The target is the hydrogenase maturation factor HypA from Hyphomicrobiales: MHELAIAQAAIELAEQAARGRRVRRVTIEVGEFSGVLPEALSFCFDLAAQGTLLDGAELDLRKISGLARCESCAAEFDVSSELATCACGATCLVYLHGRELNVKSIELFECD

The starting nanobody, numbered sequentially rather than by an antibody scheme, is: EVQLVESGGGLVQAGGSLRLSCVASGIIVRDHLLAWYRQPPGNERDWVATINPIFPLEADSVKGRFTVSRDNAKNTLYLQMNSLEPEDTATYYCWDNNNKIWGQGTLVTVSS

In silico complex, binder last:
């Protein structure tokens, strides 16, 4: 399962960063056309976090909207997929945003 | 045999930039959890950044100034260090978490 592998990778990286402390929250940026299903990722995260330093941690998913620029007319516009067409009719587009899959931050419990 | 060889350290003025390299042999960089650590003079080794097959993450103390990345074709891990400060003076080490192997380190000295 793709989302399970993503969840496991985020947990592994967070445990490395936590260096033995318990994790309160992980924030992940997810692009609109990253191919990640947010509800599936949240489910996989909760399951994979059991027994780790992230057990019970909050997963905060932040959506990043898709943005494209036309190479023909230089127009910039929002997109929901990588199959977009510019209003001018061109399909040669540069996708500026929408593919993100990043761990933005990790919050640890203080005083532990 | 697994080996990690760091390079790119040196003397730099505050506000300057350096890029550290960690050339790996005996592993495939794409598939491992790798990290940068640093050891300031007279202090313990401190975590700087981590990357696994899916996510990079930099420590809060260097976020926005340092970026971890890799080049899978060259089997090399990088640390781009910008806006360097005297507090960044340390020996920087590459770490392979999968094999528990350290590189030999490269010295970075930031003068005011």
């Amino acid at each position: 399962m793709h989302e399970l592998a993503i969840a496991q990778a985020a947990i592994e990286l967070a445990e490395q960063a936590a260096r033995g402390r318990r994790v309160r929250r992980v924030t992940i940026e997810v692009g609109e056309f990253s191919g990640v299903l947010p509800e599936a990722l949240s489910f996989c995260f909760d399951l994979a976090a059991q027994g780790t330093l992230l057990d019970g941690a909050e997963l905060d998913l932040r959506k990043i909207s898709g943005l494209a620029r036309c190479e023909s007319c230089a127009a910039e516009f929002d997109v929901s997929s990588e199959l977009a067409t510019c209003a001018c009719g061109a399909t040669c587009l540069v996708y500026l945003h929408g593919r993100e899959l990043n761990v933005k931050s990790i919050e640890l419990f203080e005083c532990d | 045999e697994v080996q990690l060889v760091e390079s790119g350290g040196g003397l730099v003025q505050a506000g300057g930039s350096l890029r550290l390299s960690c050339v790996a042999s005996g592993i495939i960089v794409r598939d491992h959890l790798l990290a940068w650590y640093r050891q300031p003079p007279g202090n313990e080794r401190d975590w700087v950044a981590t990357i696994n097959p899916i996510f990079p993450l930099e420590a809060d103390s260097v976020k926005g100034r340092f970026t971890v990345s890799r080049d899978n074709a060259k089997n090399t891990l990088y640390l781009q260090m910008n806006s360097l400060e005297p507090e960044d003076t340390a020996t920087y080490y590459c770490w392979d978490n999968n094999n528990k192997i350290w590189g030999q380190g490269t010295l970075v000295t930031v003068s005011s």

All structures and changes in binding described here are computed predictions, and none has been checked by measurement.

What does R30A+H32N do, when neither of these binder residues in CDR1 holds a steady contact with the target? The modelled interface is essentially unchanged. A30 and N32 make no steady contact either, so the starting design remains the baseline.

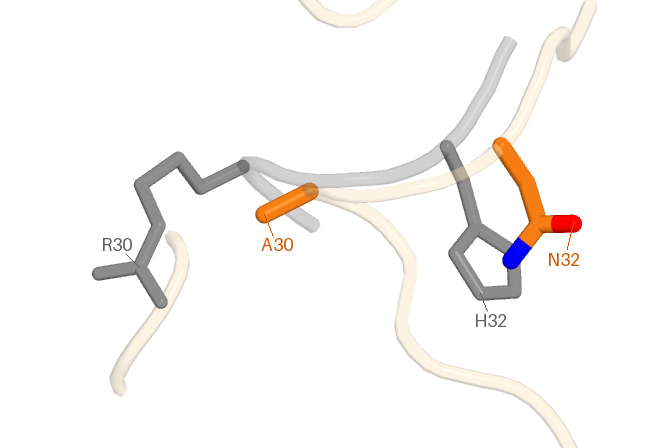
R30A+H32N, with no target residue near enough to draw; close-ups show old side chains in gray, new ones in orange and target residues in blue. Dashes in these pictures mark polar contacts in a single prediction; the description keeps to bonds found in a majority of the models.

How about L57V+W95M, where L57 in CDR2 lies against target L13 and I106, and W95 in CDR3 grazes target Q16? The candidate falls far behind in the prediction, with no reliable binding pose. Valine may be too short to reach that hydrophobic patch, though losing the bulky tryptophan could also matter.

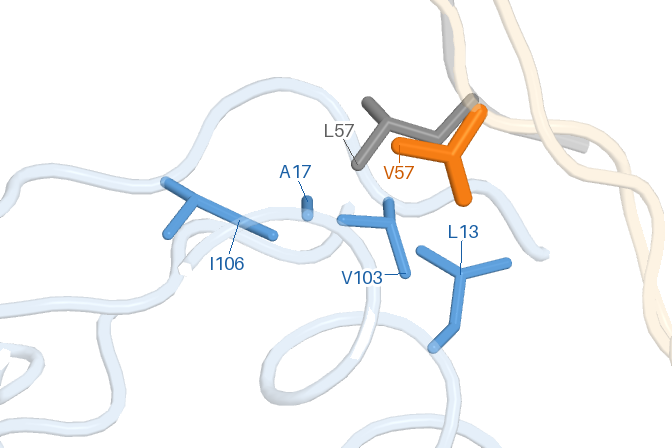
L57V, laid onto the earlier pose, with target L13, A17, V103 and I106.

What happens with F55L+L57I? Besides L57, this alters F55 in CDR2, whose ring nestles among the target's helical I6, A9 and A10 and its strand residues L101, N102 and V103. The modelled interface deteriorates sharply, and no convincing pose emerges. Both replacements are hydrophobic, which suggests that shape matters as well as greasiness.

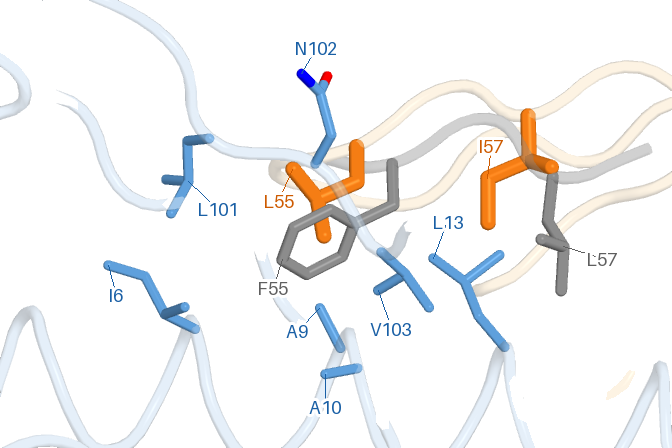
F55L+L57I beside target I6, A9, A10, L13 and L101 to V103.

Does L33I+L57I behave differently? L33 in CDR1 rests on target E12 and Q16, and L57 on L13 and I106. This candidate also comes out far behind, without a dependable predicted pose. Isoleucine matches leucine in size but branches nearer the backbone, which may spoil the fit at either position.

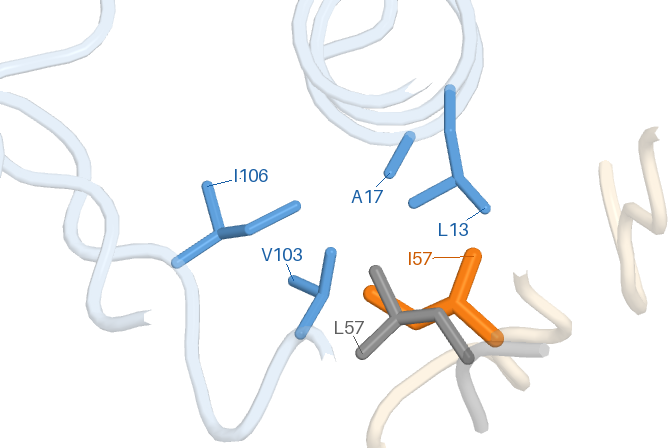
L57I with target L13, A17, V103 and I106.

What of A35M+F55M, changing a CDR1 alanine that brushes target Q16 and the ring seated between the target's helix and strand? The modelled interface deteriorates greatly, leaving the nanobody with no settled placement. Flexible methionine may substitute poorly for a flat ring, or crowd the space that alanine occupied.

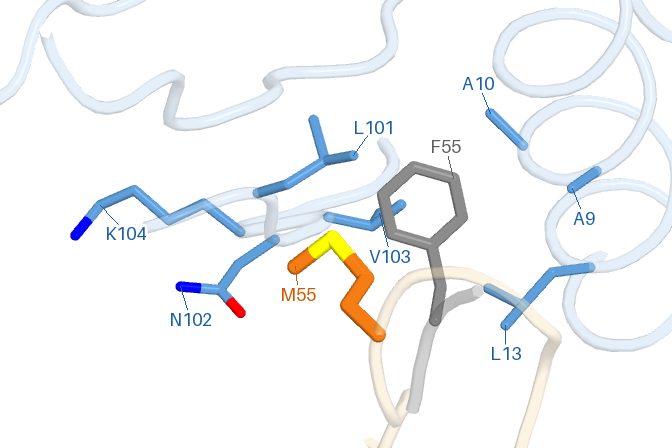
F55M, laid onto the earlier pose, with target A9, A10, L13 and L101 to K104.

Where does R30S+N97D lead, given that R30 has no steady partner and N97 in CDR3 only skims target Q16? The modelled interface improves, and this becomes the baseline. S30 stays out of contact and D97 still skims Q16, but binder T50 gains a hydrogen bond to Q16. The benefit may be indirect, and neither mutation can be credited alone.

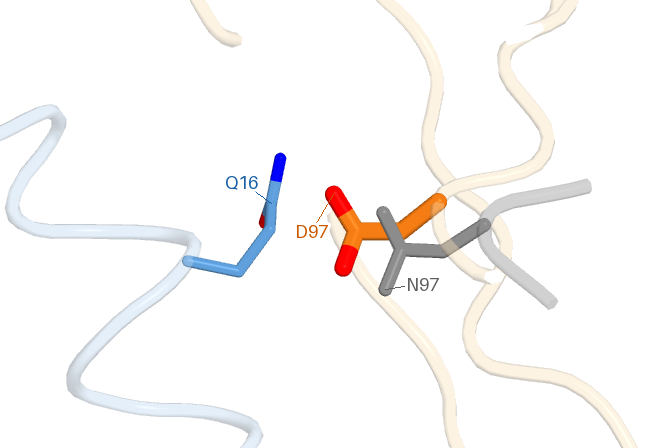
N97D next to target Q16.

And P53S+N98R, at CDR2 and CDR3 positions that have no lasting contact with the target? The candidate comes out ahead in the prediction, so both mutations are carried forward. Neither new residue has a steady partner in this model, and binder D46 loses its salt bridge to target R19. The contacts do not explain the gain.

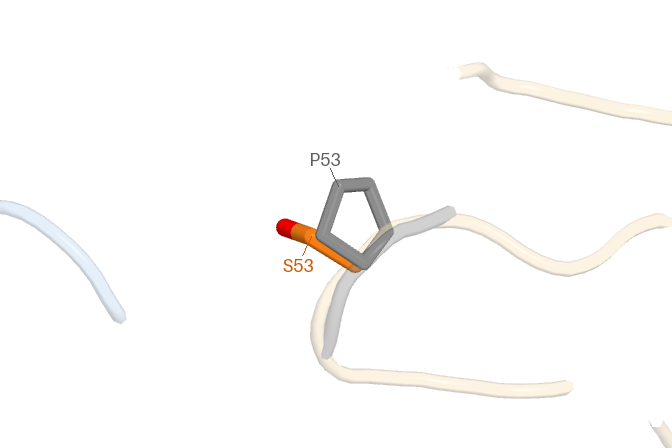
P53S, with no target residue near enough to draw.

What follows from T50E+N52K in CDR2? T50 touches target L13 and hydrogen-bonds to Q16, while N52 hydrogen-bonds to target E12 and the backbone of A9. The modelled interface deteriorates severely, and no trustworthy pose is found. Two long, charged side chains probably fit badly where short, neutral ones sat close against the helix.

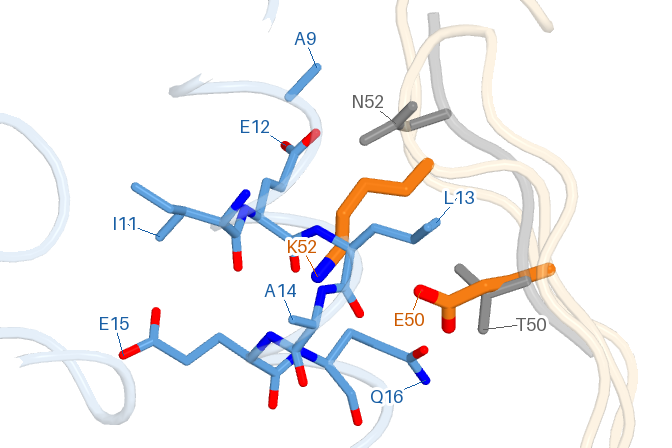
T50E+N52K, laid onto the earlier pose, with target A9, E12, L13 and Q16.

How does N52D+I54P fare, replacing that same asparagine and a CDR2 isoleucine that leans on target I6 and A9? It lands far behind in the prediction, again without a credible pose. Aspartate lacks the amide's hydrogen-bond donor and would bring negative charge toward E12, while proline may distort the loop.

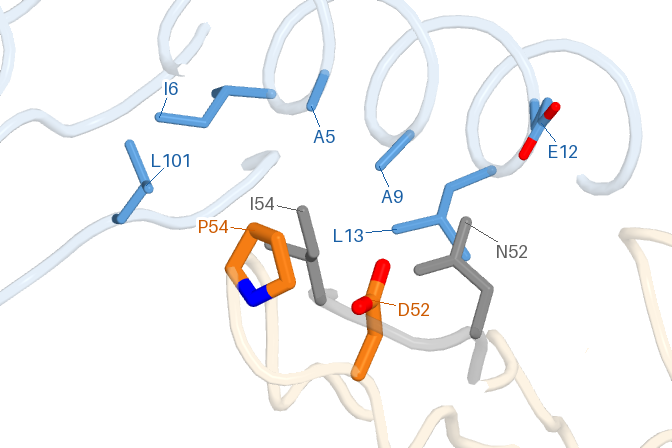
N52D+I54P with target A5, I6, A9, E12, L13 and L101.

What comes of H32S+P56S, when H32 has no steady contact and P56 in CDR2 just brushes target L13 and V103? The modelled interface improves, giving a new baseline. The serines add no contacts themselves, but binder W47 now meets target R19, N52 meets L13 and L57 meets V103, while F55 loses a contact with L13. Removing the proline may let CDR2 settle differently, although H32S could contribute too.

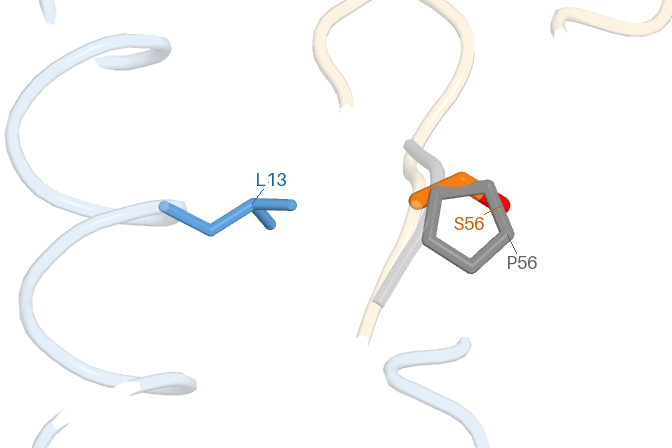
P56S near target L13.

What about I51L+N52E? I51 in CDR2 scarcely reaches target L13, whereas N52 touches L13 and keeps its bonds to A9 and E12. The prediction puts this candidate far behind. L51 has no steady contact, and E52 lies on A9 and L13 without either hydrogen bond. Its negative charge also sits near target E12, so repulsion probably compounds the loss.

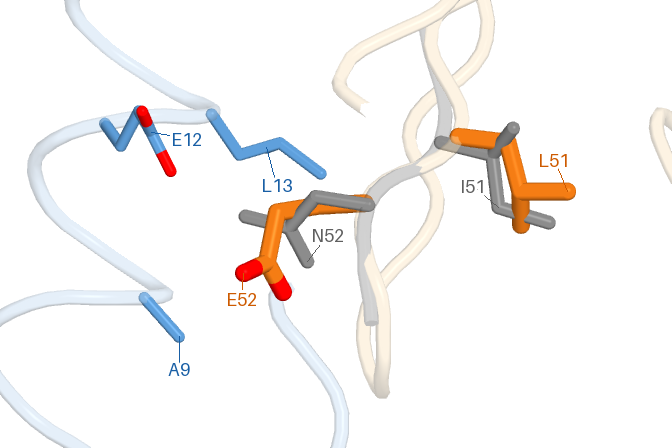
I51L+N52E with target A9, E12 and L13.

How does the baseline respond to N52F+R98N, which replaces the hydrogen-bonding asparagine and an arginine that now forms a salt bridge with target E12? The modelled interface deteriorates. F52 covers A9, E12 and L13 but makes no hydrogen bonds, N98 has no steady partner, and binder I54 trades target A9 for L101. The added packing apparently cannot make up for the lost polar contacts.

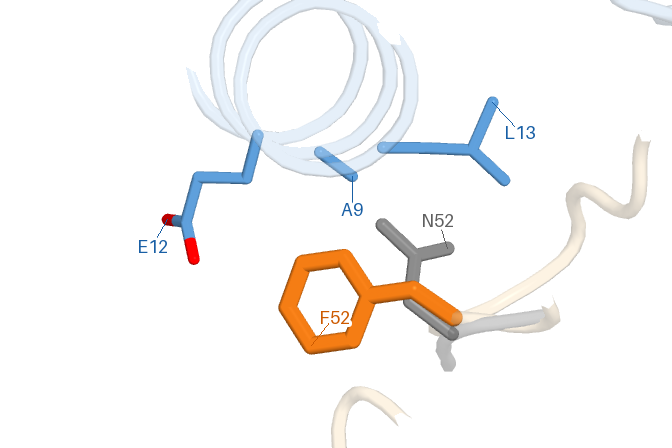
N52F against target A9, E12 and L13.

What results from N52D+F55M, changing both the asparagine bonded to the target's helix and the ring between helix and strand? The candidate comes out far behind in the prediction. D52 loses both hydrogen bonds and sits near the like-charged E12, while M55 keeps the ring's contacts except V103. Binder I54 gains target A5, and L33 loses Q16. Repulsion and a less well filled groove are both plausible causes.

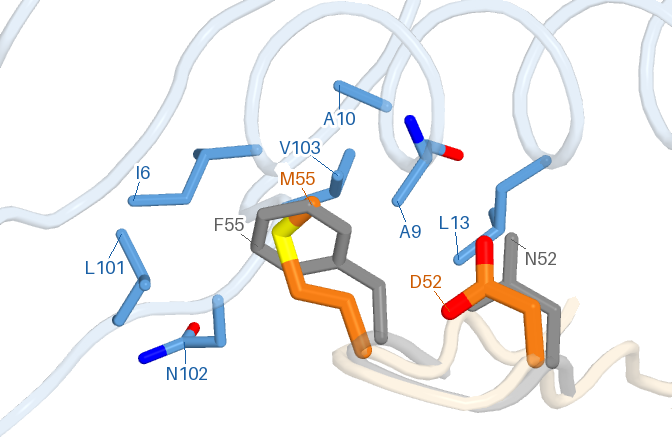
N52D+F55M with target I6, A9, A10, L13 and L101 to V103.

Now consider T50N+F55Y: what happens when the threonine on target L13 and Q16 changes together with that ring? The modelled interface holds about level, and the baseline stays. N50 keeps the Q16 bond and adds one to the backbone of L13. Y55 keeps the ring's contacts, touches L13 and bonds to the backbone of I6, while binder W47 bonds to Q16. Both replacements seem to preserve the essential chemistry, but the extra hydrogen bonds bring no net gain, perhaps because burying polar groups has a cost.

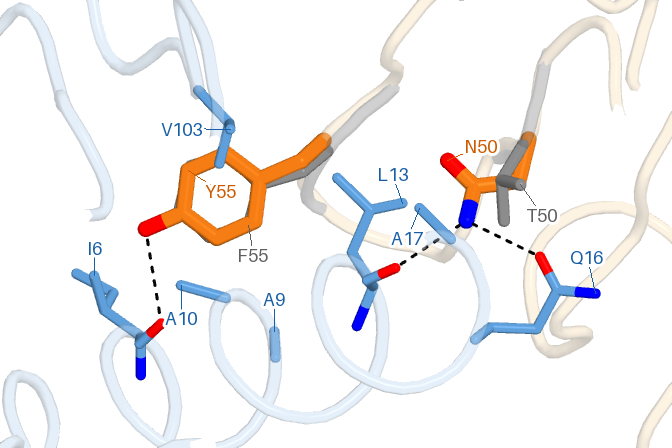
T50N+F55Y with target I6, A9, A10, L13, Q16, A17 and V103.

Where does I51T+I54Q stand, with I51 grazing target L13 and I54 resting on I6 and A9? It roughly ties in the prediction and is not carried forward. T51 still grazes L13, Q54 keeps A9 but loses I6, and binder F55 regains L13. These two positions appear to tolerate polar side chains.

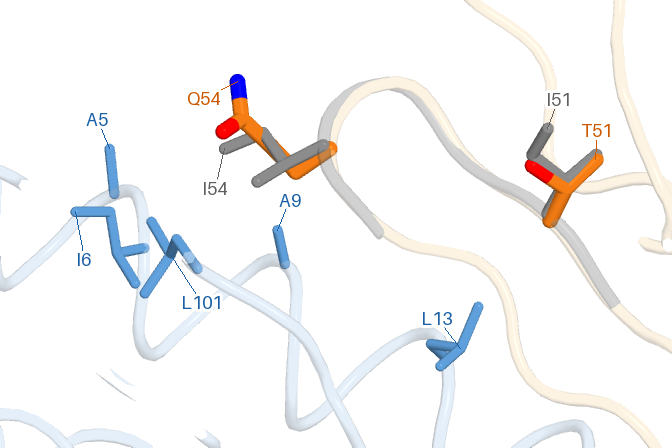
I51T+I54Q with target A5, I6, A9, L13 and L101.

What does F55Y+L57H bring, altering the ring and the leucine that now spans target L13, V103 and I106? The modelled interface deteriorates. Y55 again keeps the ring's contacts and bonds to the backbone of I6, while H57 touches V103, S105 and I106 but loses L13. Since tyrosine was tolerated alongside T50N, the likelier cause is the more polar histidine on a hydrophobic patch.

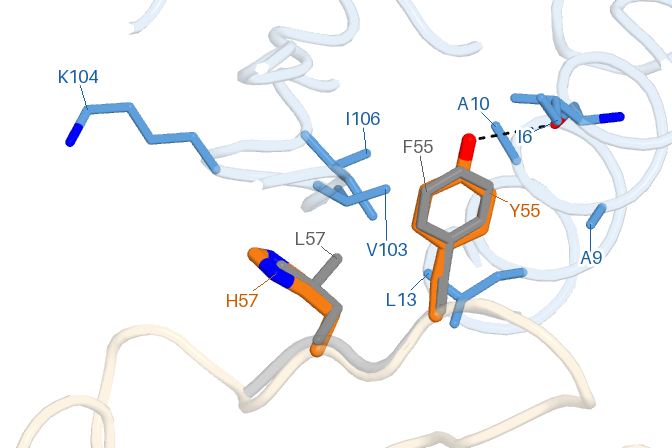
F55Y+L57H with target I6, A9, A10, L13, V103, K104 and I106.

How about N52M+L57V, exchanging the asparagine bonded to target A9 and E12 and the leucine on that patch? This candidate drops far behind in the prediction and yields no reliable pose. Methionine cannot reproduce the amide's hydrogen bonds and valine has less reach, so either could be responsible.

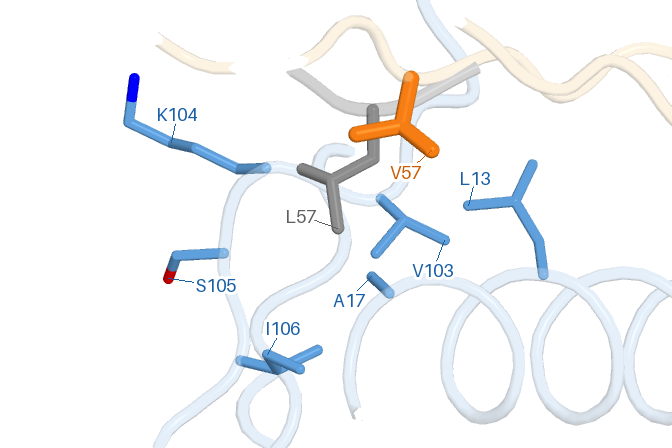
L57V with target L13, A17 and V103 to I106.

What happens with I28T+R98N, when I28 in CDR1 has no steady contact and R98 pairs with target E12? The modelled interface stays much the same, and the baseline is retained. Neither T28 nor N98 holds a steady contact. The salt bridge therefore seems dispensable, which points to N52F as the likelier cause of the setback with N52F+R98N.

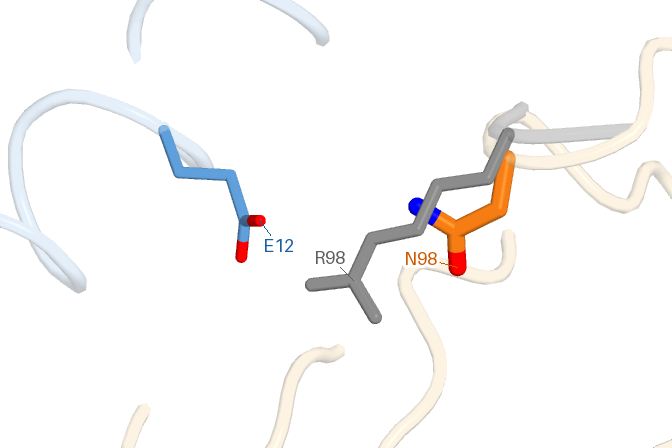
R98N near target E12.

The best design carries R30S+H32S+P53S+P56S+N97D+N98R and comes out far ahead of the start in the prediction, with a confidently modelled interface: EVQLVESGGGLVQAGGSLRLSCVASGIIVSDSLLAWYRQPPGNERDWVATINSIFSLEADSVKGRFTVSRDNAKNTLYLQMNSLEPEDTATYYCWDDRNKIWGQGTLVTVSS

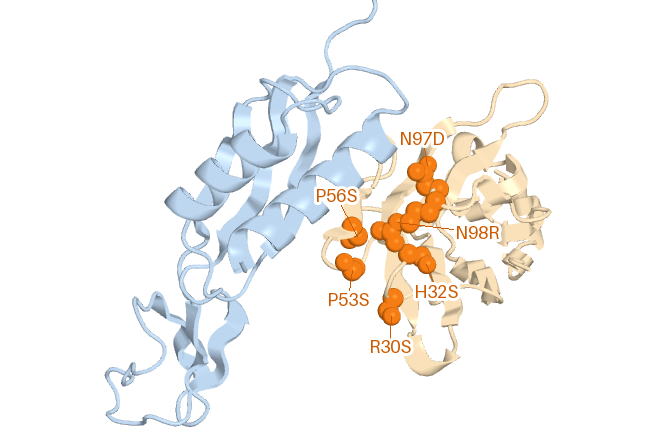
The final complex, with the target in pale blue, the binder in pale orange and side chains that differ from the start as orange spheres.

The predictions favor a binder whose CDR2 fits closely against the target's helix and neighboring strand. Position 55 suits an aromatic ring, phenylalanine or tyrosine, among target I6, A9, A10 and L101 to V103. Position 57 suits leucine against L13, V103 and I106. Position 52 suits asparagine, hydrogen-bonded to E12 and the backbone of A9, and position 50 a small, neutral polar side chain that bonds to Q16. Binder L33, Y37, W47, I54, K63, D97 and R98 complete the contact surface.

The predictions argue against replacing N52, especially with an acid beside target E12, against giving up the ring at 55, and against valine, isoleucine or histidine at 57, though each was tested only with a second mutation. The predicted gains all came from positions that had little or no target contact, mostly through changes to serine, with the central side chains left intact.